Mutating a minibinder against a HIT domain-containing protein

The target was a HIT domain-containing protein from Pseudomonadota.

Target sequence: MTLNEALNDEGSAAPAADLPAGADTPVAEANCPLCATPGGDWVFNCSKFRVIEALDPEYPGFLRLIWNDHVREFSDLSREDRMLCMDAVVLLEQFVLRVFKADKANIATLGNVVPHLHWHVIPRFTDDKHFPAPVWATAKPGISLSPRQQLVLDSKPKWMQVLRAELHKAFPN

Starting binder sequence: SIKEEIEYRVEMLKFIAKRYSLEDFEKYLKKFKDFKEEIDDEEDLEFYEEALKEVEEILEEFKKKQ

All structures and outcomes here were predicted by a model rather than measured, and real binding may differ.

Candidate 1 was p.Glu5Asp + p.Arg9Gln + p.Glu38Gln. In the binder's first helix, Glu5 lay against target Gln161 and formed a salt bridge with target Arg164, while Arg9 sat near that same positive charge. Glu38, in its second helix, hydrogen-bonded to target Gln161. One would expect this variant to bind more weakly than the parent sequence, meaning the best design so far, and it was dropped. The model could not place it reliably. Shortening one acid and neutralizing another may have outweighed any relief of repulsion.

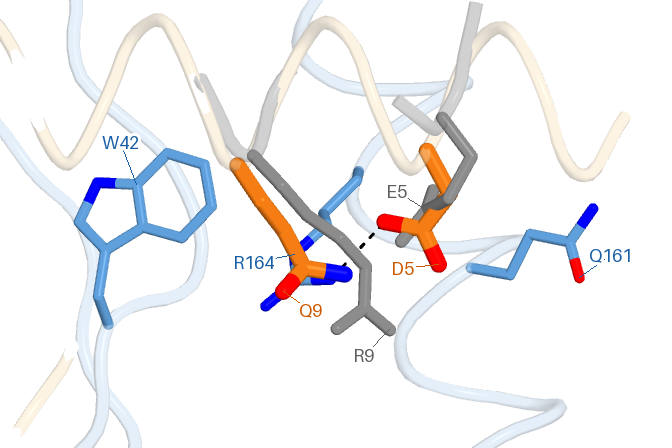
Binder p.Glu5Asp + p.Arg9Gln, with old side chains in gray, new ones in orange, and target Trp42, Gln161 and Arg164 in blue. Each close-up shows one of several predicted models, with close polar atoms joined by dashes; the discussion ignores those that don't recur across predictions.

Candidate 2 was p.Glu5Asp + p.Arg19Leu, changing the same salt-bridging glutamate and a first-helix arginine that grazed target Cys35. The predicted verdict was weaker binding, and the parent sequence stayed. No dependable binding mode emerged. The recurrence of Asp5 suggested that side-chain reach mattered, although that mutation was not tested alone.

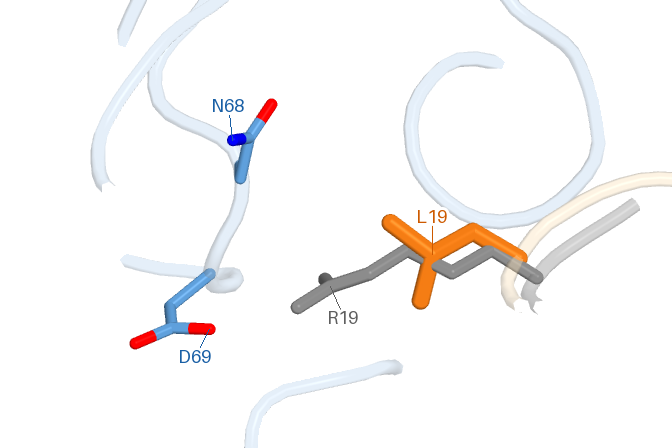
Binder p.Arg19Leu, overlaid on the parent's pose, near target Asn68 and Asp69.

Candidate 3, p.Arg9Thr + p.Phe15Ser, replaced the arginine near target Arg164 and a first-helix ring resting on target Asn45 and Asn68. Predicted affinity went down, and neither mutation was kept. The binder's position became uncertain, perhaps because serine could not cover the surface that phenylalanine had.

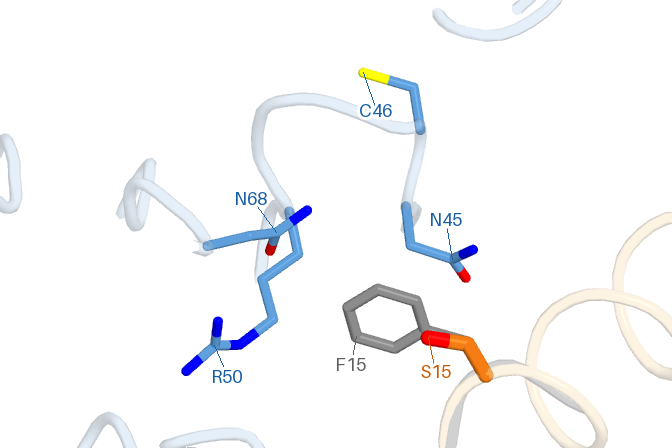
Binder p.Phe15Ser, overlaid on the parent's pose, near target Asn45, Arg50 and Asn68.

Candidate 4 was p.Arg9Gln + p.Tyr20Phe + p.Asp24Phe. Binder Arg9 faced target Arg164. Tyr20, in the loop between the binder's helices, covered target Ala36, Thr37 and Pro38 and hydrogen-bonded to target Arg50, while second-helix Asp24 met target Pro38. One would expect tighter binding from this variant, which became the parent sequence. Gln9 made no lasting contact, Phe20 traded the hydrogen bond for added contact with target Cys35, and Phe24 lay on target Thr37 and Pro38. Binder Arg19 also gained a hydrogen bond to the backbone of target Asn68. Less repulsion and broader packing could both have helped.

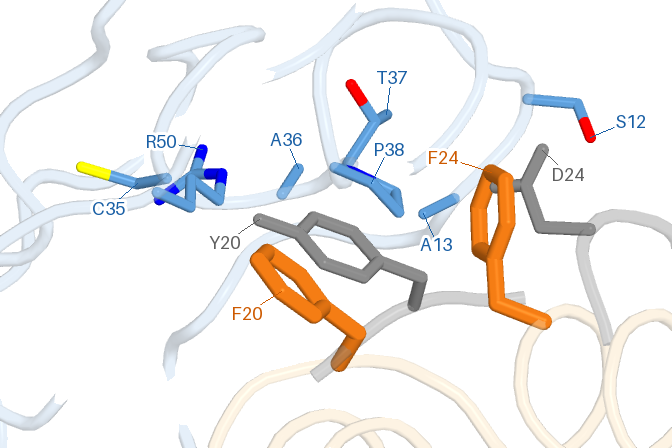
Binder p.Tyr20Phe + p.Asp24Phe beside target Cys35 to Pro38 and Arg50.

Candidate 5 was p.Tyr8Thr + p.Arg19His. First-helix Tyr8 lay along target Arg164, Ala165 and His168. Binder Arg19 touched target Pro26, bonded to the backbone of target Asn68 and paired with target Asp69. The computed verdict was much weaker binding, so the pair was discarded. The model found no convincing arrangement, plausibly because shorter side chains gave up contacts at two separate patches.

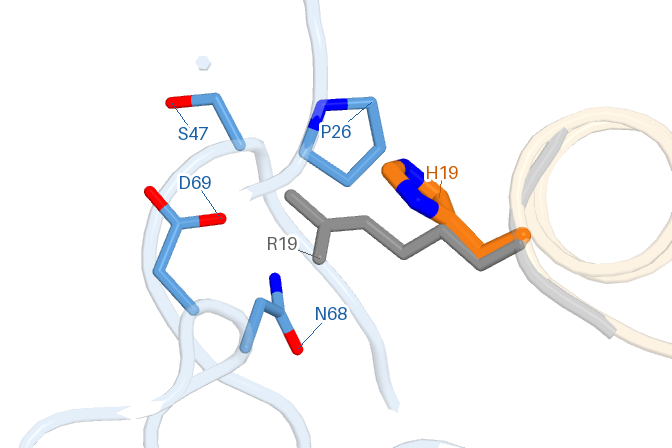
Binder p.Arg19His, overlaid on the parent's pose, near target Pro26, Asn68 and Asp69.

Candidate 6, p.Tyr28Leu, changed a second-helix ring that leaned on target Trp42. Predicted affinity fell, and the parent sequence stood. The variant could not be positioned with confidence. In this background, leucine may have been a poor substitute for a flat aromatic partner to the tryptophan.

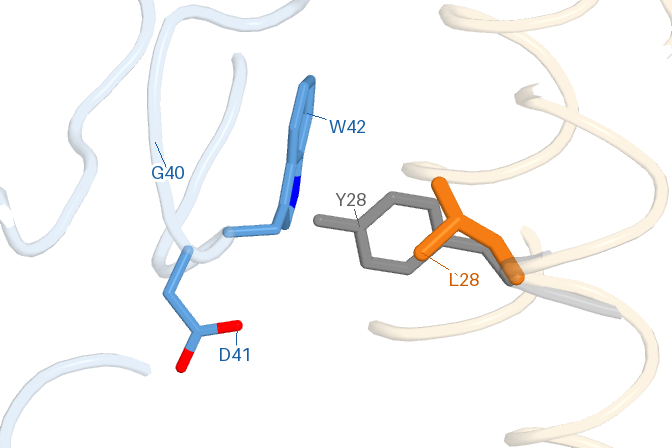
Binder p.Tyr28Leu, overlaid on the parent's pose, near target Gly40, Asp41 and Trp42.

Candidate 7, p.Met12Gly, removed a first-helix side chain that also rested on target Trp42. One would expect this variant to bind much more tightly than the parent sequence, and it was carried forward. Gly12 only brushed target Trp42 and Asn45. Binder Glu5 regained a contact with target Gln161 lost in candidate 4, but Phe20 left target Cys35, and Arg19 lost its salt bridge and approached the like charge of target Arg50. These contacts did not explain so large a gain. Glycine usually destabilizes helices, so one possibility was that methionine had crowded the interface.

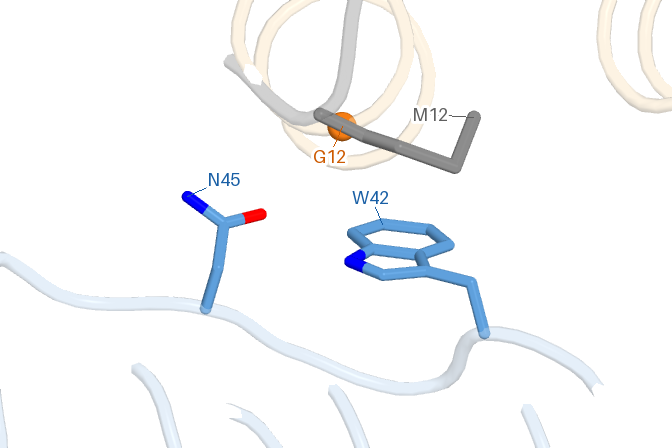
Binder p.Met12Gly beside target Trp42 and Asn45.

Candidate 8 was p.Tyr8Leu + p.Tyr28Ala. Binder Tyr8 covered target Arg164, Ala165 and His168, while Tyr28 touched target Trp42 and hydrogen-bonded to the target backbone at Gly40 and Trp42. The modelled verdict was improved binding, and both mutations were kept. Leu8 still met target Arg164 and His168, whereas Ala28 had no consistent partner. The ring at 28 was therefore dispensable here, despite candidate 6. Gly12 may have altered the fit, or Leu8 may have compensated.

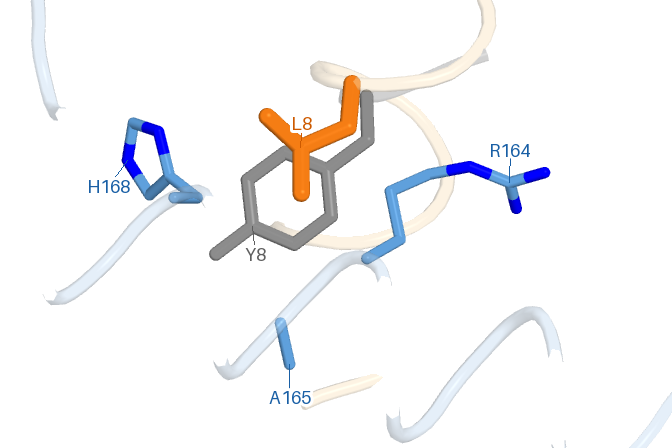
Binder p.Tyr8Leu beside target Arg164, Ala165 and His168.

Candidate 9 was p.Leu8Ile + p.Phe15Val. The leucine had contacted target Arg164 and His168, and the phenylalanine target Asn45, Arg50 and Asn68. Predicted affinity dropped, and the pair was set aside. The binder shifted, with Ile8 adding target Phe44 and Val15 merely skimming target Asn45, Cys46 and Ser47. Binder Gln9 and Glu11 gained contacts, but Arg19 lost its packing against target Asn68, and Phe20 left target Ala36 and Thr37. The missing ring, or two beta-branched residues in a helix, may have unsettled the fit.

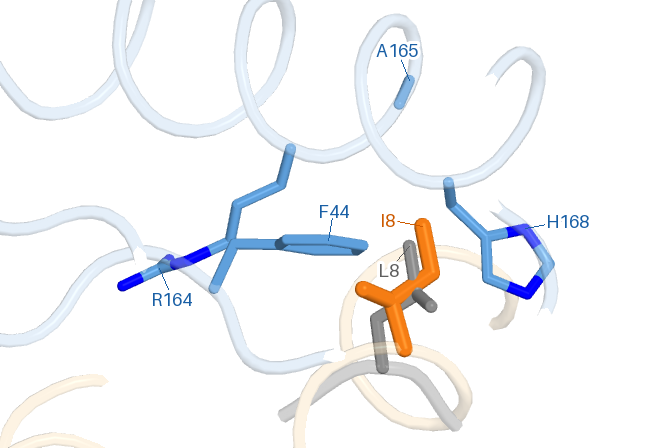
Binder p.Leu8Ile beside target Phe44, Arg164 and His168.

Candidate 10, p.Glu5Leu, changed only the glutamate that lay against target Gln161 and paired with target Arg164. One would expect much weaker binding than with the parent sequence, so Glu5 stayed. Leu5 still touched target Gln161 but no longer engaged the arginine. This pointed to the salt bridge, which a hydrocarbon side chain cannot form, as an important interaction.

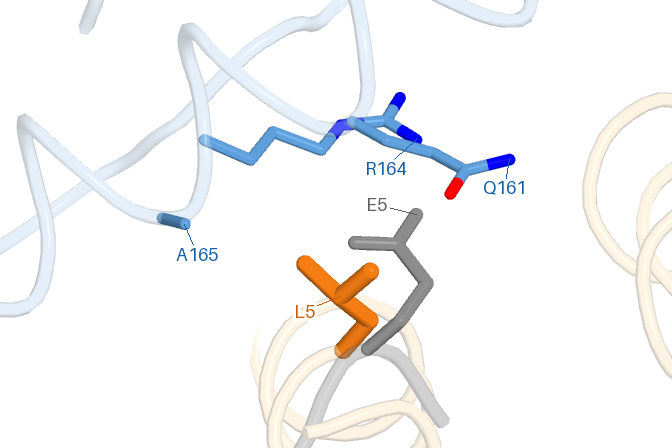
Binder p.Glu5Leu beside target Gln161, Arg164 and Ala165.

Candidate 11 was p.Glu5Ala + p.Phe15Ala + p.Phe35Leu. Binder Glu5 engaged target Gln161 and Arg164, Phe15 covered target Asn45, Arg50 and Asn68, and second-helix Phe35 met target Gln161. The predicted verdict was greatly worsened binding, and none was retained. No reliable complex formed in the model, consistent with removing a charge pair and aromatic packing together.

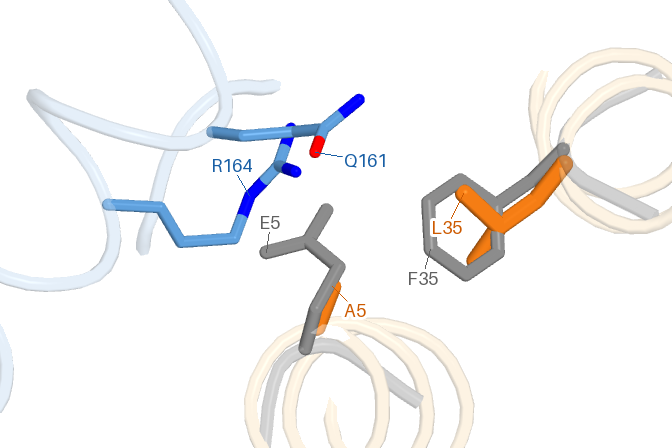
Binder p.Glu5Ala + p.Phe35Leu, overlaid on the parent's pose, near target Gln161 and Arg164.

Candidate 12 was p.Glu11Asn + p.Phe20Thr + p.Phe35Ser. First-helix Glu11 just reached target Asn45, Phe20 lay over target Ala36 to Pro38, and Phe35 touched target Gln161. Predicted affinity fell sharply, leaving the parent sequence unchanged. The binder's placement was doubtful. Exchanging two rings for small polar groups seemed a likelier cause than altering the marginal Glu11.

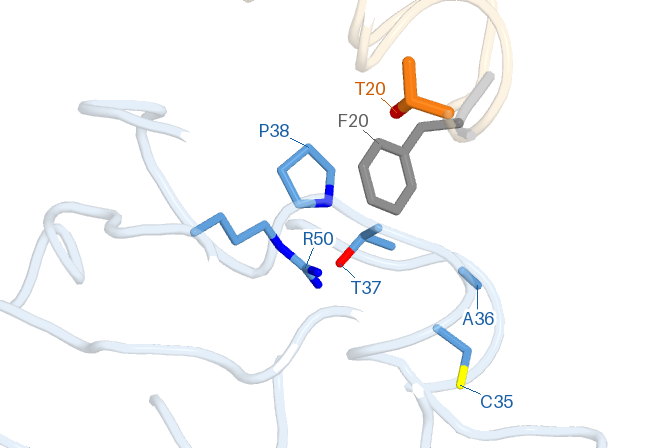
Binder p.Phe20Thr, overlaid on the parent's pose, near target Cys35 to Pro38 and Arg50.

Candidate 13 was p.Ile2Met + p.Phe24Asn. Ile2, early in the binder's first helix, had no regular partner, while Phe24 rested on target Thr37 and Pro38. One would expect this variant to bind more tightly, and it became the parent sequence. Met2 grazed target Gln161, and Asn24 kept both of the ring's partners. Binder Phe20 recovered target Cys35 and Glu38 reached target Pro157, although Glu38 lost its hydrogen bond to target Gln161 and Arg19 its packing against target Asn68. Position 24 apparently needed no ring, but neither mutation could be credited alone.

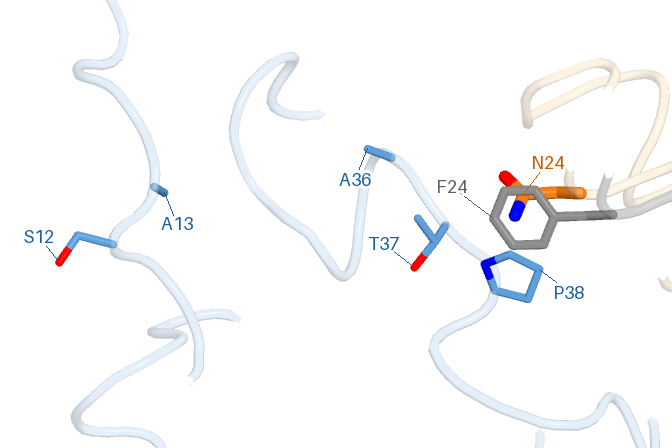
Binder p.Phe24Asn beside target Ala36, Thr37 and Pro38.

Candidate 14, p.Lys31Arg + p.Phe35Val + p.Glu38Asp, altered the binder's second helix. Lys31 lay against target Asp41 in a salt bridge, Phe35 met target Gln161, and Glu38 touched target Pro157 and paired with target Lys158. The computed verdict was weaker binding, and the set was dropped. Arg31 preserved the salt bridge without the packing, while Val35 and Asp38 made no persistent contact, probably because they were too short.

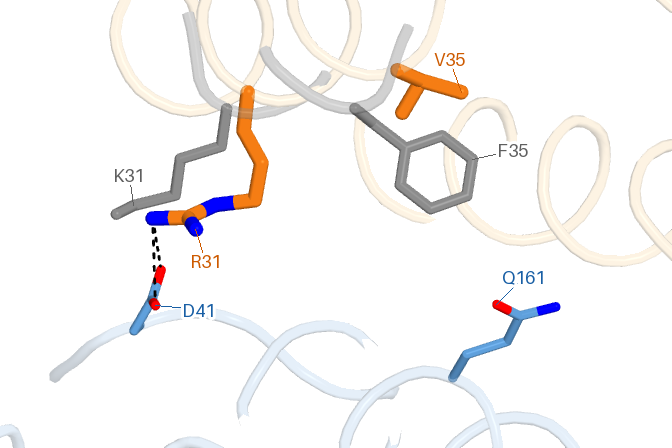
Binder p.Lys31Arg + p.Phe35Val beside target Asp41 and Gln161.

Candidate 15, p.Phe20Ser + p.Phe35Val, replaced one ring spanning target Cys35 to Pro38 and another touching target Gln161. Predicted affinity went down steeply, and both phenylalanines stayed. The model settled on no trustworthy orientation, presumably because packing was removed from two separate sites.

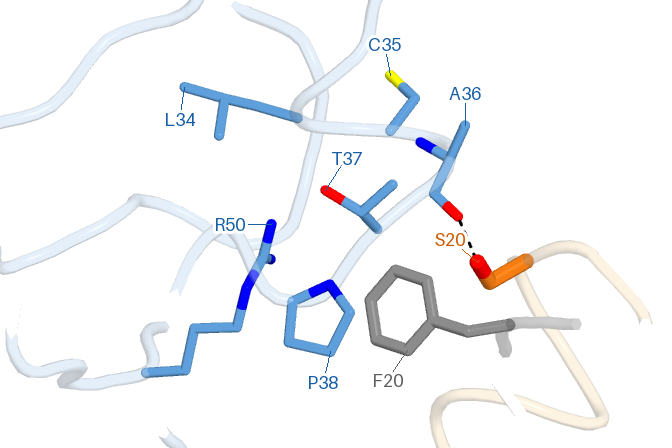
Binder p.Phe20Ser beside target Leu34 to Pro38 and Arg50.

Candidate 16, p.Phe20Gly, removed only the ring over target Cys35 to Pro38. One would expect far weaker binding than with the parent sequence, and the mutation was rejected. Again the binder could not be placed securely. Changing this position was enough by itself, likely through lost packing and perhaps a looser loop.

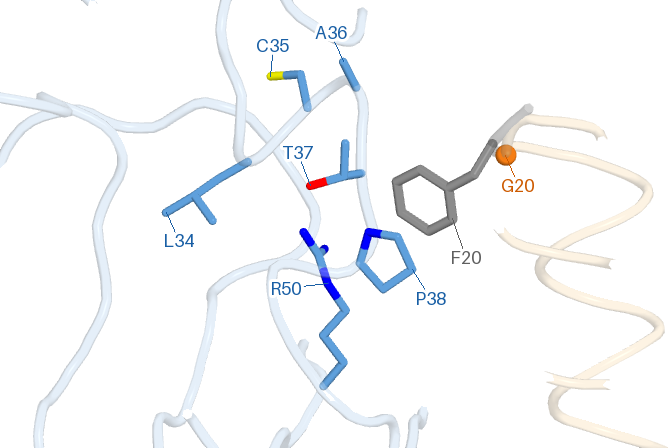
Binder p.Phe20Gly, overlaid on the parent's pose, near target Leu34 to Pro38 and Arg50.

Candidate 17 was p.Leu8Tyr + p.Asn24Thr. Binder Leu8 met target Arg164 and His168, and Asn24 met target Thr37 and Pro38. The modelled verdict was worsened binding, so neither was adopted. Tyr8 added target Ala165, while Thr24 kept only target Pro38. The result agreed with candidate 8 in suggesting a preference for leucine at 8, although the contact lost at 24 could also have been responsible.

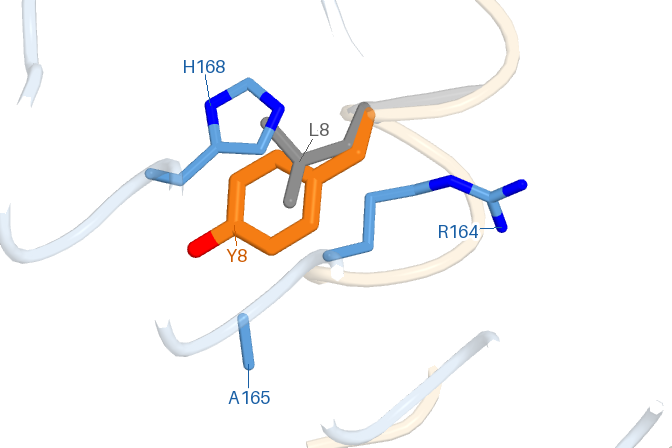
Binder p.Leu8Tyr beside target Arg164, Ala165 and His168.

Candidate 18, p.Phe20Trp, enlarged the ring lying across target Cys35 to Pro38. Predicted affinity declined, and Phe20 was retained. Trp20 hydrogen-bonded to the target backbone at Cys35 and Thr37 and pressed against target Ala36, Thr37, Pro38 and Arg50, but binder Phe15 lost target Asn68. The extra bulk may have disturbed neighboring packing by more than the new bonds repaid.

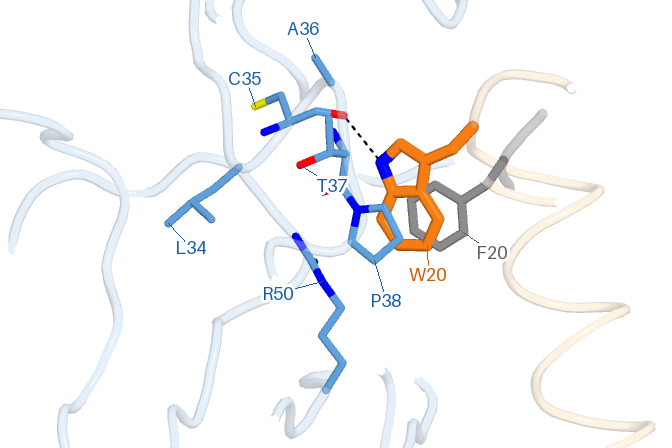
Binder p.Phe20Trp beside target Leu34 to Pro38 and Arg50.

The best design overall was candidate 13, which differed from the start by p.Ile2Met + p.Tyr8Leu + p.Arg9Gln + p.Met12Gly + p.Tyr20Phe + p.Asp24Asn + p.Tyr28Ala. It was predicted to bind far better than the starting binder, with a confidently modelled interface.

Final binder sequence: SMKEEIELQVEGLKFIAKRFSLENFEKALKKFKDFKEEIDDEEDLEFYEEALKEVEEILEEFKKKQ

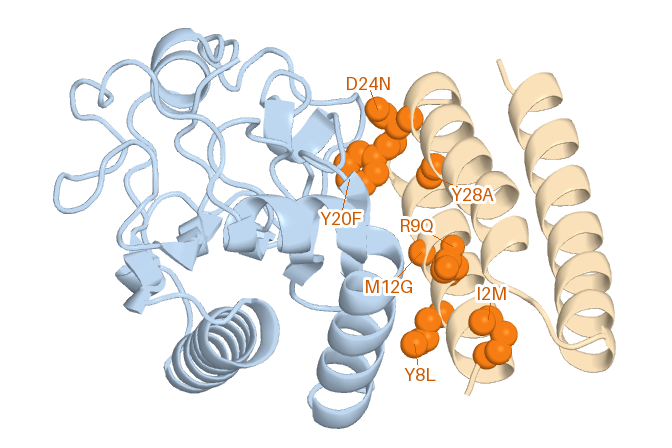
The whole final complex, with the target in pale blue, the binder in pale orange and side chains that differ from the start as orange spheres.

Taken together, the predictions favored a binder that combined well-sized nonpolar side chains with complementary charges. Single mutations gave the clearest lessons: glutamate at binder position 5 to pair with target Arg164, glycine rather than methionine at 12 opposite target Trp42, and phenylalanine at 20 across target Cys35 to Pro38, where both glycine and tryptophan fared worse.

Combined mutations gave less direct support for Leu8 against target Arg164 and His168, Phe15 against target Asn45, Arg50 and Asn68, Asn24 against target Thr37 and Pro38, and Phe35 against target Gln161. The same held for the salt bridges from binder Lys31 to target Asp41 and from binder Glu38 to target Lys158, and for a neutral residue at binder position 9. Binder Ile16 lay on target Pro38 and Trp42 but was never varied.

The predictions argued against shortening or neutralizing the interface glutamates and against shrinking the rings at 15, 20 and 35. They also did not reward added contact for its own sake, since several favored candidates carried smaller side chains than their parents.